Refining a minibinder against a flavodoxin-like protein

The starting design is a helical, 90-residue minibinder set against a flavodoxin-like domain-containing protein from the Parcubacteria group. All structures and binding effects described here come from computation rather than experiment.

Target sequence: MPKILIVYYSRTGITRKVAEALASKINATLEEVKDTFDRSGAKGYLLAGRDATFKNLTMLETSHVKPEEFDLVIVGTPVWSWTMSVAIRTYLTEQKNKLKKVAFFCTMGSNGDKRTFIEMTGIVNQLPIATMALKTKQVFTDNFENEIQQFVNELNILE

Starting binder sequence: MKASELFEKLKAMSKEELKKIYRNAGIPDFLQIAQAALGEALGKGPGDPEYPSILEVAELMEELTEEQLEEILKIFDEAYREVYGFPFYQ

The predicted pose of the binder on its target:
Amino acid sequence: MPKILIVYYSRTGITRKVAEALASKINATLEEVKDTFDRSGAKGYLLAGRDATFKNLTMLETSHVKPEEFDLVIVGTPVWSWTMSVAIRTYLTEQKNKLKKVAFFCTMGSNGDKRTFIEMTGIVNQLPIATMALKTKQVFTDNFENEIQQFVNELNILE
Amino acid sequence: MKASELFEKLKAMSKEELKKIYRNAGIPDFLQIAQAALGEALGKGPGDPEYPSILEVAELMEELTEEQLEEILKIFDEAYREVYGFPFYQ
């Protein structure tokens, strides 16, 4: 059984909901990336979009979870401005040389998943073994179990 | 343009104008919706050299108070919920 870490960032809980459902299904260690910059409220939302647009980095809260101890790291992000959240960009930039294998998922309003996954791949310089994109509507209405099952099948982790 | 002028233009956006923007773009980003909304209020499209840049909109929006930003966000979200049935941000 591979040792699996799910790393995610979530501002309002949509991405968290997917990460929690996935972690429960595959019995993975779950880590929330926490941004030290305040992203709450209307101004926080504005600045989150600005930073994502300009590909800025942030400062993350210190974590005791070591990604190099895991066989697979699954990285989840909301799509902001057709790309990953600032927190996830920072995490991937800082940890890129410690990730043995990766898979990605994202939550999005309507699109932006392909560009997001291309940019995540470029940072970590390895192809993800699986990707999953979910729309906010699917998550909000609890209509994503089939997509999670397909993603899990693509991970091929039952060896 | 001054931040107060931007605020008044965004505050005055009708639901029909906002729904037009949402049908043409599936963008959850507050800043990008504000750019499109300001463009619509000015009668400019993205190909127009006078279309507001994302940097200019960001600088003006950052001058607004939290209360002003919350008012704009509420207007954007109410129209978005009428189109999609759920909030536009995450």
């Amino acid at each position: 059984m591979p040792k699996i870490l799910i790393v995610y960032y979530s501002r309002t809980g949509i991405t968290r909901k997917v990460a929690e459902a996935l972690a429960s299904k595959i019995n993975a260690t779950l880590e929330e990336v926490k941004d030290t910059f305040d992203r709450s409220g209307a101004k926080g939302y504005l600045l989150a979009g600005r930073d994502a647009t300009f590909k800025n980095l942030t400062m993350l809260e210190t974590s005791h979870v070591k990604p190099e101890e895991f066989d697979l790291v699954i990285v989840g992000t909301p799509v902001w401005s057709w790309t990953m959240s600032v927190a996830i960009r920072t995490y991937l930039t800082e940890q890129k040389n410690k990730l043995k294998k990766v898979a990605f998922f994202c939550t999005m309003g309507s699109n932006g998943d392909k560009r997001t996954f291309i940019e995540m791949t470029g940072i970590v310089n390895q192809l993800p073994i699986a990707t999953m994109a979910l729309k906010t509507k699917q998550v909000f209405t609890d209509n994503f179990e089939n997509e999670i099952q397909q993603f899990v099948n693509e991970l091929n982790i039952l060896e | 343009m001054k931040a107060s002028e931007l605020f008044e233009k965004l505050k005055a956006m009708s639901k029909e104008e906002l729904k037009k923007i949402y049908r043409n773009a599936g963008i959850p980003d507050f800043l990008q919706i504000a750019q499109a909304a300001l463009g619509e209020a000015l009668g400019k499209g993205p190909g127009d050299p006078e279309y507001p840049s994302i940097l200019e909109v960001a600088e003006l929006m950052e001058e607004l108070t939290e209360e002003q930003l919350e008012e704009i966000l509420k207007i954007f979200d109410e129209a978005y919920r009428e189109v999609y049935g759920f909030p536009f941000y995450q």

Binder helices 3, 4 and 5 lie against the target helix running from Ala42 to Phe54. The binder loop before helix 3 reaches target Ser81 and Ser110, while the binder's tail extends toward target Thr12, Thr107 and Phe140. Each trial mutates the reference, the best-ranked design up to that point, and is compared with it.

Trial 1 introduces Gly26Asp, Pro28Ile and Tyr89Leu, and ranks better. In the binder loop, Gly26 offers only a backbone hydrogen bond to target Ser110, whereas the Asp26 side chain bonds to Ser110 and Asn111. Ile28 keeps proline's backbone bond to target Tyr45 and adds contact with Gly109. In the tail, Leu89 leaves target Tyr45 for Ile14, Thr136 and Phe140, a largely nonpolar setting that should suit leucine. Any of these could contribute, and all three enter the reference.

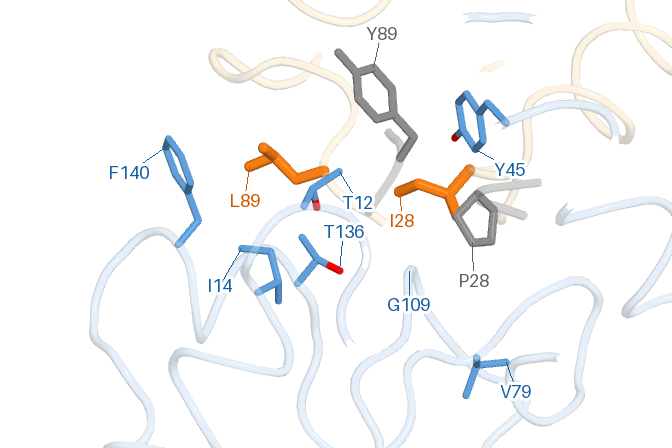
Tyr89Leu and Pro28Ile near target Thr12, Tyr45, Gly109 and Phe140, with old side chains gray, new ones orange and target residues blue. These views use one predicted model apiece and draw its polar contacts as dashes; only those that persist from model to model count as bonds in the text.

Trial 2 combines Asp29Ala, Met61Glu and Leu73Arg. It ranks far worse, with no reliable placement of the binder. Alanine cannot make the side-chain hydrogen bond from loop residue Asp29 to target Ser81. The other mutations put charges where Met61 meets target Leu46 and Leu73 meets Ala42 and Tyr45, which plausibly disrupts a hydrophobic patch.

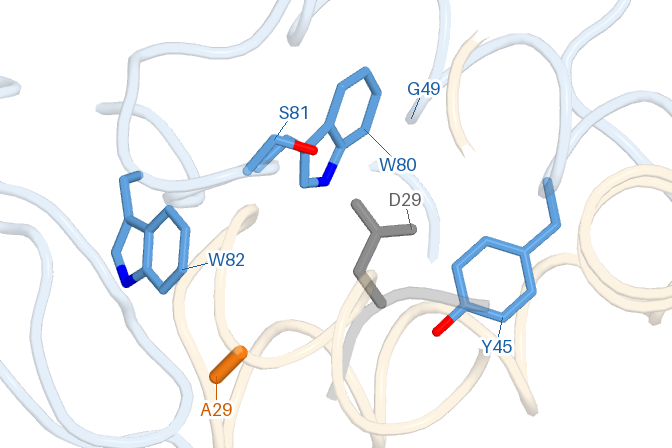
Asp29Ala, overlaid on the reference pose, near target Tyr45, Trp80 and Ser81.

Trial 3, with Ile27Pro, Ile28Asn and Gln32Asn, is predicted to boost binding. Asn28 trades the bond to target Tyr45 for contact with Val79 and hydrogen bonds to the backbone of Gly109 and Asn111, which isoleucine's side chain cannot form. Binder Asp26 now holds target Ser110 through its backbone, giving up its side-chain bonds. Pro27 only grazes the target but may stiffen the loop, and Asn32 stays as peripheral as Gln32. This variant becomes the reference.

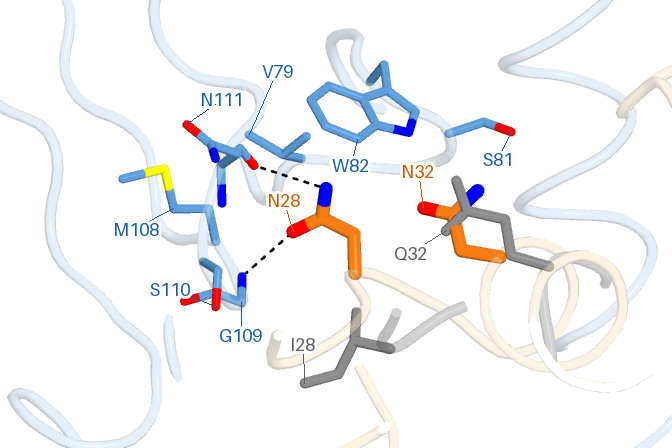
Ile28Asn and Gln32Asn beside target Val79, Ser81, Trp82, Gly109 and Asn111.

Trial 4 makes Asp26Glu, Phe30Glu and Glu62Ser, and the predicted effect is strongly negative. Glu26 preserves the loop's contacts, so suspicion falls on the other two. On helix 3, Phe30 covers target Ala42, Tyr45 and Leu46, while glutamate retains only Tyr45 and brings charge to a nonpolar surface. On helix 4, Glu62 rests against target Leu47 and forms a salt bridge with Arg50, which short, neutral serine cannot replace.

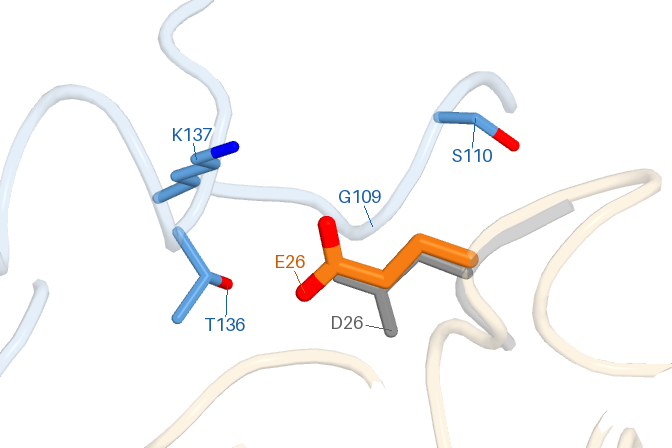
Asp26Glu with target Gly109, Ser110, Thr136 and Lys137.

Trial 5 brings Ile54Val, Ala58Ser and Leu89Ala, which together are expected to enhance affinity. On helix 4, Val54 maintains contact with target Thr53, and Ser58 engages Arg50 less than alanine does. Leu89 only skims target Arg11 and Thr12 in the reference, but Ala89 settles against Thr12 and hydrogen-bonds to both through its backbone. Binder Pro87 also gains contact with target Phe140, and Gln90 with Thr107. A smaller side chain may let the tail sit closer. All three mutations are carried forward.

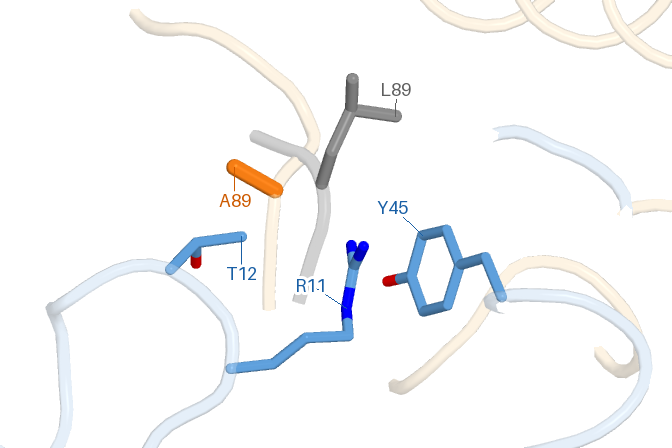
Leu89Ala beside target Arg11, Thr12 and Tyr45.

With Ser58Tyr, Glu62Asp and Leu73Phe, trial 6 ranks much worse. Tyr58 adds contact with target Leu46 and a hydrogen bond to Arg50, and Phe73 keeps leucine's partners. Asp62, however, pairs with target Lys43 in place of Arg50, and binder Glu66 loses its bond to target Ala42. Keeping the charge may not be enough when the side chain is shorter, although the new rings could also strain the fit.

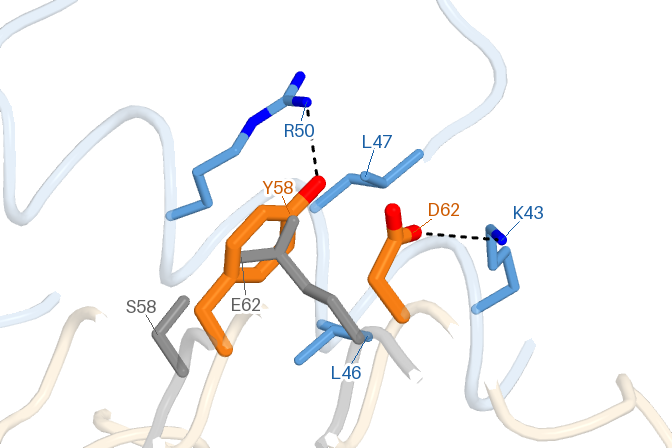
Glu62Asp and Ser58Tyr facing target Lys43, Leu46, Leu47 and Arg50.

Trial 7 tests Asn24Glu, Val54Lys and Ala89Leu, and is predicted to diminish binding sharply. Position 24, on helix 2, stays clear of the target either way. Lys54 has only a faint hold on target Thr53, where valine fits snugly, and Leu89 loses alanine's bonds to Arg11 and Thr12. Binder Asp26 also shifts from target Ser110 to Trp82, so the effects seem to spread beyond the mutated sites.

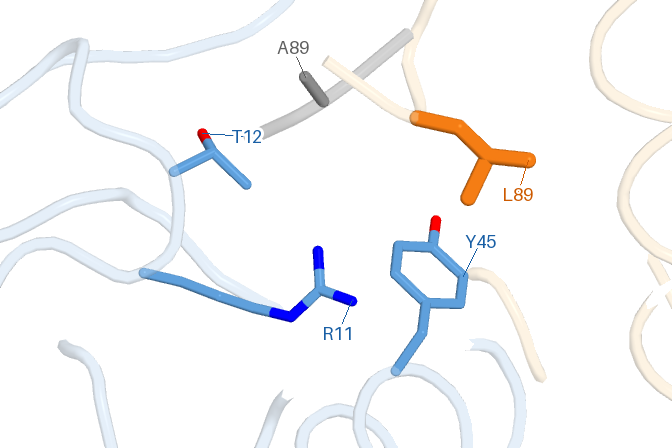
Ala89Leu near target Arg11, Thr12 and Tyr45.

Trial 8 joins Phe30Leu to Val54Lys and Ala89Leu, and a large drop in affinity is expected. Leu30 retains target Tyr45 and Leu46 but misses Ala42, which the larger ring reaches. Lys54 merely brushes the target helix, Leu89 finds no lasting partner, and Asp26 again lets go of target Ser110.

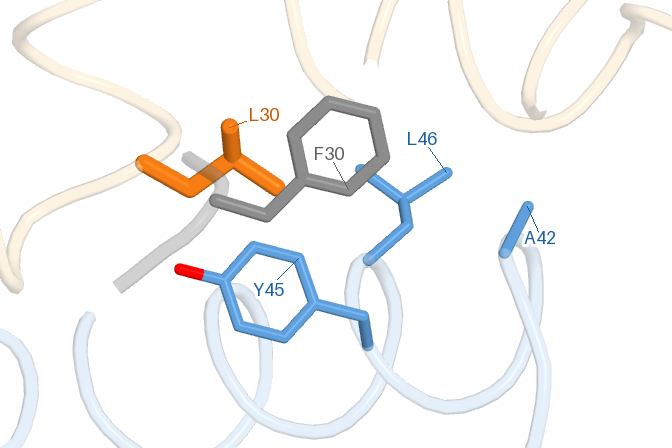
Phe30Leu against target Ala42, Tyr45 and Leu46.

In trial 9, Phe30Leu, Gln35His and Ala89Leu have a negative predicted effect. Neither residue at position 35, on helix 3, engages the target. Leu30 again misses target Ala42, and Leu89 leans on Tyr45 instead of bonding to Arg11 and Thr12. The loss is smaller than in trial 8, which shares both leucines. That suggests an added cost from Lys54, unless His35 helps indirectly.

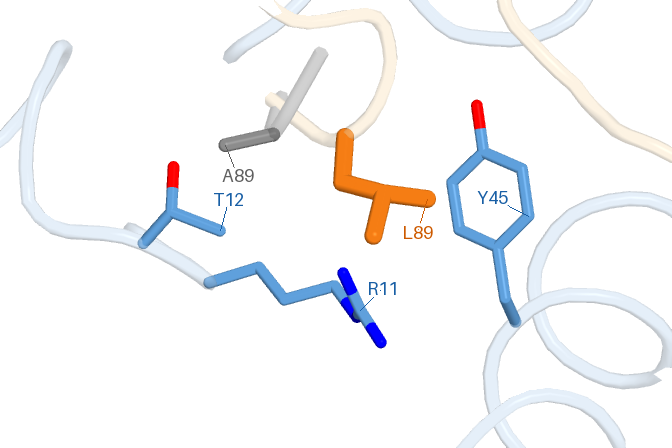
Ala89Leu with target Arg11, Thr12 and Tyr45.

Trial 10 applies Leu31Ile, Phe86Ile and Gln90Arg, and ranks worse. Ile31 keeps target Leu46 and Gly49 and adds Arg50, while Ile86 keeps Thr136, Lys137 and Phe140. The clearest change is at the binder's terminus, where Gln90 lies against target Pro78 and hydrogen-bonds to Val79, Trp80 and Thr107. Arg90 abandons these for Arg11, Thr12 and Thr136. Glutamine's compact amide, which can both donate and accept hydrogen bonds, probably fits the site better.

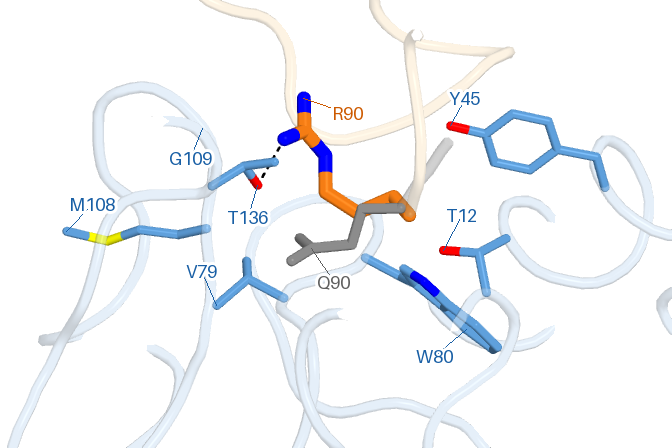
Gln90Arg among target Thr12, Val79, Trp80 and Thr136.

For Glu62Gly, Glu66Asp and Phe88Arg, in trial 11, the predicted effect is heavily negative. Glycine removes the salt bridge to target Arg50 and tends to destabilize helices. On helix 5, Glu66 bonds to the backbone of target Ala42 and Lys43 near the start of their helix, a natural place for a carboxylate, and Asp66 appears too short to do so. Arg88 keeps the tail's contact with target Tyr45 and adds a hydrogen bond, without rescuing the variant.

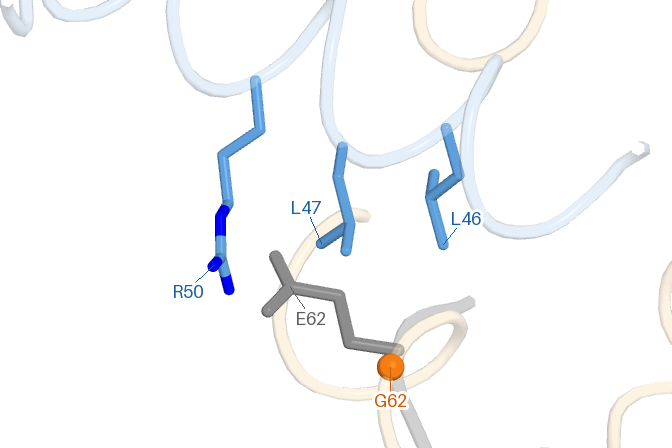
Glu62Gly opposite target Leu46, Leu47 and Arg50.

Trial 12 combines Glu62Asp, Glu66Arg and Ala89Phe and ranks far worse, leaving the binder's position uncertain. Explanations must therefore come from the reference. Asp62 shortens the partner of target Arg50, Arg66 puts positive charge beside target Lys43, and Phe89 adds bulk where alanine sits close to target Thr12.

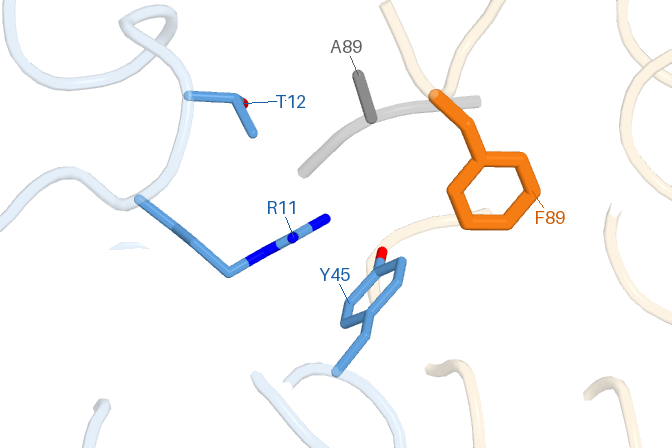
Ala89Phe, overlaid on the reference pose, near target Arg11, Thr12 and Tyr45.

Trial 13, carrying Asn28Asp, Glu62Ser and Gln90Met, is expected to reduce affinity greatly. Asp28 keeps target Val79 and Gly109 but loses the bond to Asn111, perhaps because it lacks asparagine's side-chain donor. Ser62 offers a backbone bond to target Lys43 in place of the Arg50 salt bridge. Met90 has no amide to reproduce glutamine's network and makes only glancing contacts.

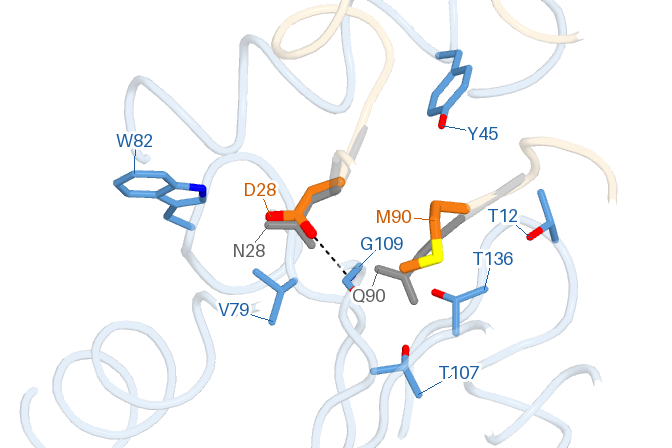
Gln90Met and Asn28Asp near target Tyr45, Val79, Thr107 and Gly109.

Phe30Val, Leu55Glu and Leu69Lys make up trial 14, which ranks far worse and yields no trustworthy complex. In the reference, Leu55 meets target Phe54, and Leu69 lies against target Lys43 and Leu46. Charging both while shrinking Phe30 probably removes much of the hydrophobic surface that holds the binder against the target helix.

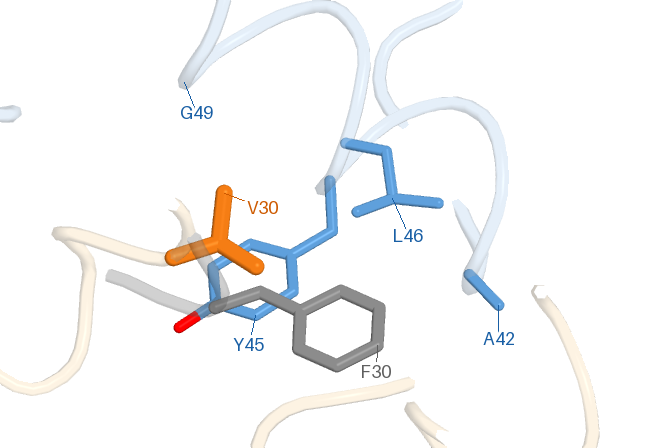
Phe30Val by target Ala42, Tyr45, Leu46 and Gly49.

Trial 15 introduces Met61Ile, Glu62Lys and Glu66Lys. It is predicted to diminish binding severely, and no dependable binding mode emerges. The lysines replace acids that face target Arg50 and Lys43, so repulsion is a likely cause. Ile61 remains hydrophobic, but its branched shape may meet target Leu46 less easily than flexible methionine.

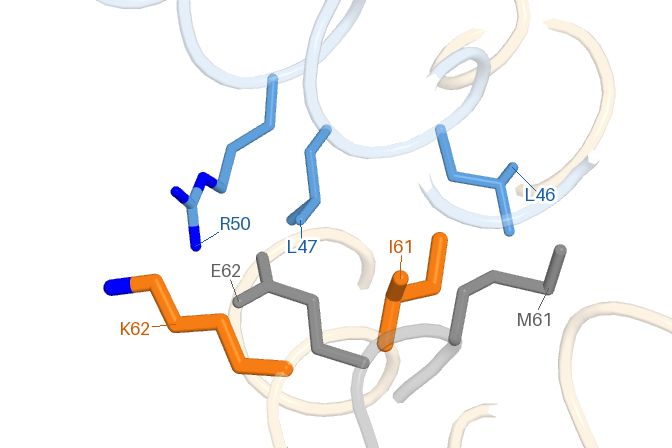
Glu62Lys and Met61Ile across from target Leu46, Leu47 and Arg50.

Trial 16 makes Asp29Gln, Val54Ala and Glu62Arg, and ranks much worse. Gln29 stays against target Tyr45 and Trp80 but switches its hydrogen bond from the backbone of Ser81 to that of Gly49. Ala54 loses most of valine's contact with target Thr53. Arg62 still reaches target Leu47, but places a positive charge next to Arg50, presumably turning attraction into repulsion.

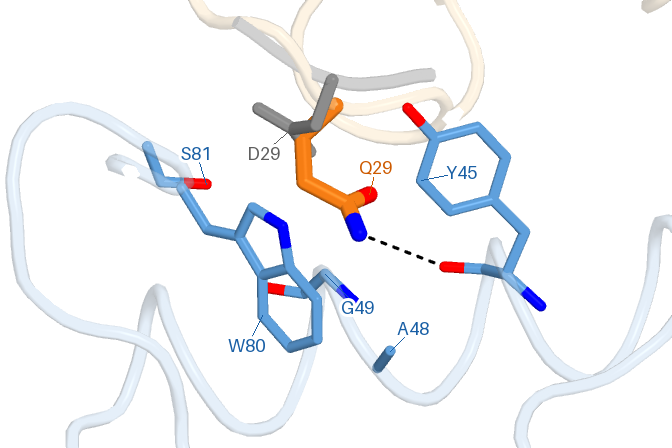
Asp29Gln near target Tyr45, Gly49, Trp80 and Ser81.

The best design overall comes from trial 5. It ranks far better than the start and has a confidently predicted interface. It carries Gly26Asp, Ile27Pro, Pro28Asn, Gln32Asn, Ile54Val, Ala58Ser and Tyr89Ala.

Final binder sequence: MKASELFEKLKAMSKEELKKIYRNADPNDFLNIAQAALGEALGKGPGDPEYPSVLEVSELMEELTEEQLEEILKIFDEAYREVYGFPFAQ

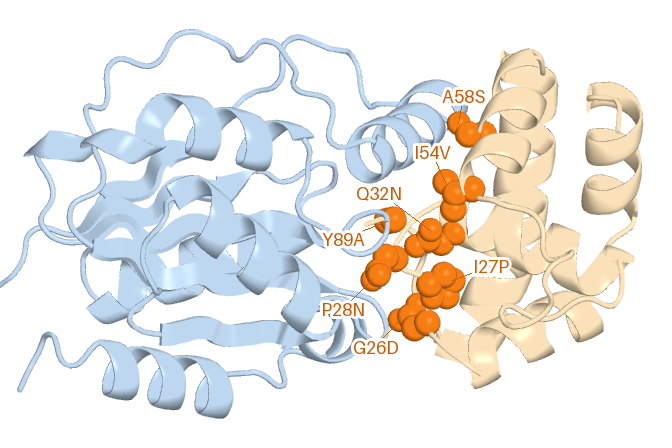
The whole final complex, with the target pale blue, the binder pale orange and side chains that differ from the start as orange spheres.

Because mutations come in groups, the lessons for individual positions are inferences. Along the target helix, the predictions favor a hydrophobic binder face: Phe30, Leu31, Met61, Leu69 and Leu73 around target Ala42, Tyr45 and Leu46, with Val54 and Leu55 against target Thr53 and Phe54. Beside this face they favor glutamates at binder positions 62 and 66, reaching target Arg50 and the backbone of Ala42 and Lys43. Every variant that replaces Glu62 ranks far worse.

In the binder loop, the predictions favor short polar residues, with Asp26 lying against target Ser110, Asn28 bonding to Gly109 and Asn111, and Asp29 to Ser81. In the tail, they favor Phe86 and Phe88 against target Phe140 and Tyr45, a small Ala89 beside Thr12, and Gln90 bonded to Val79, Trp80 and Thr107. They disfavor charge on the hydrophobic face, a smaller residue at position 30, shorter or positive side chains at 62 and 66, bulk at 89, and loss of the amide at 90.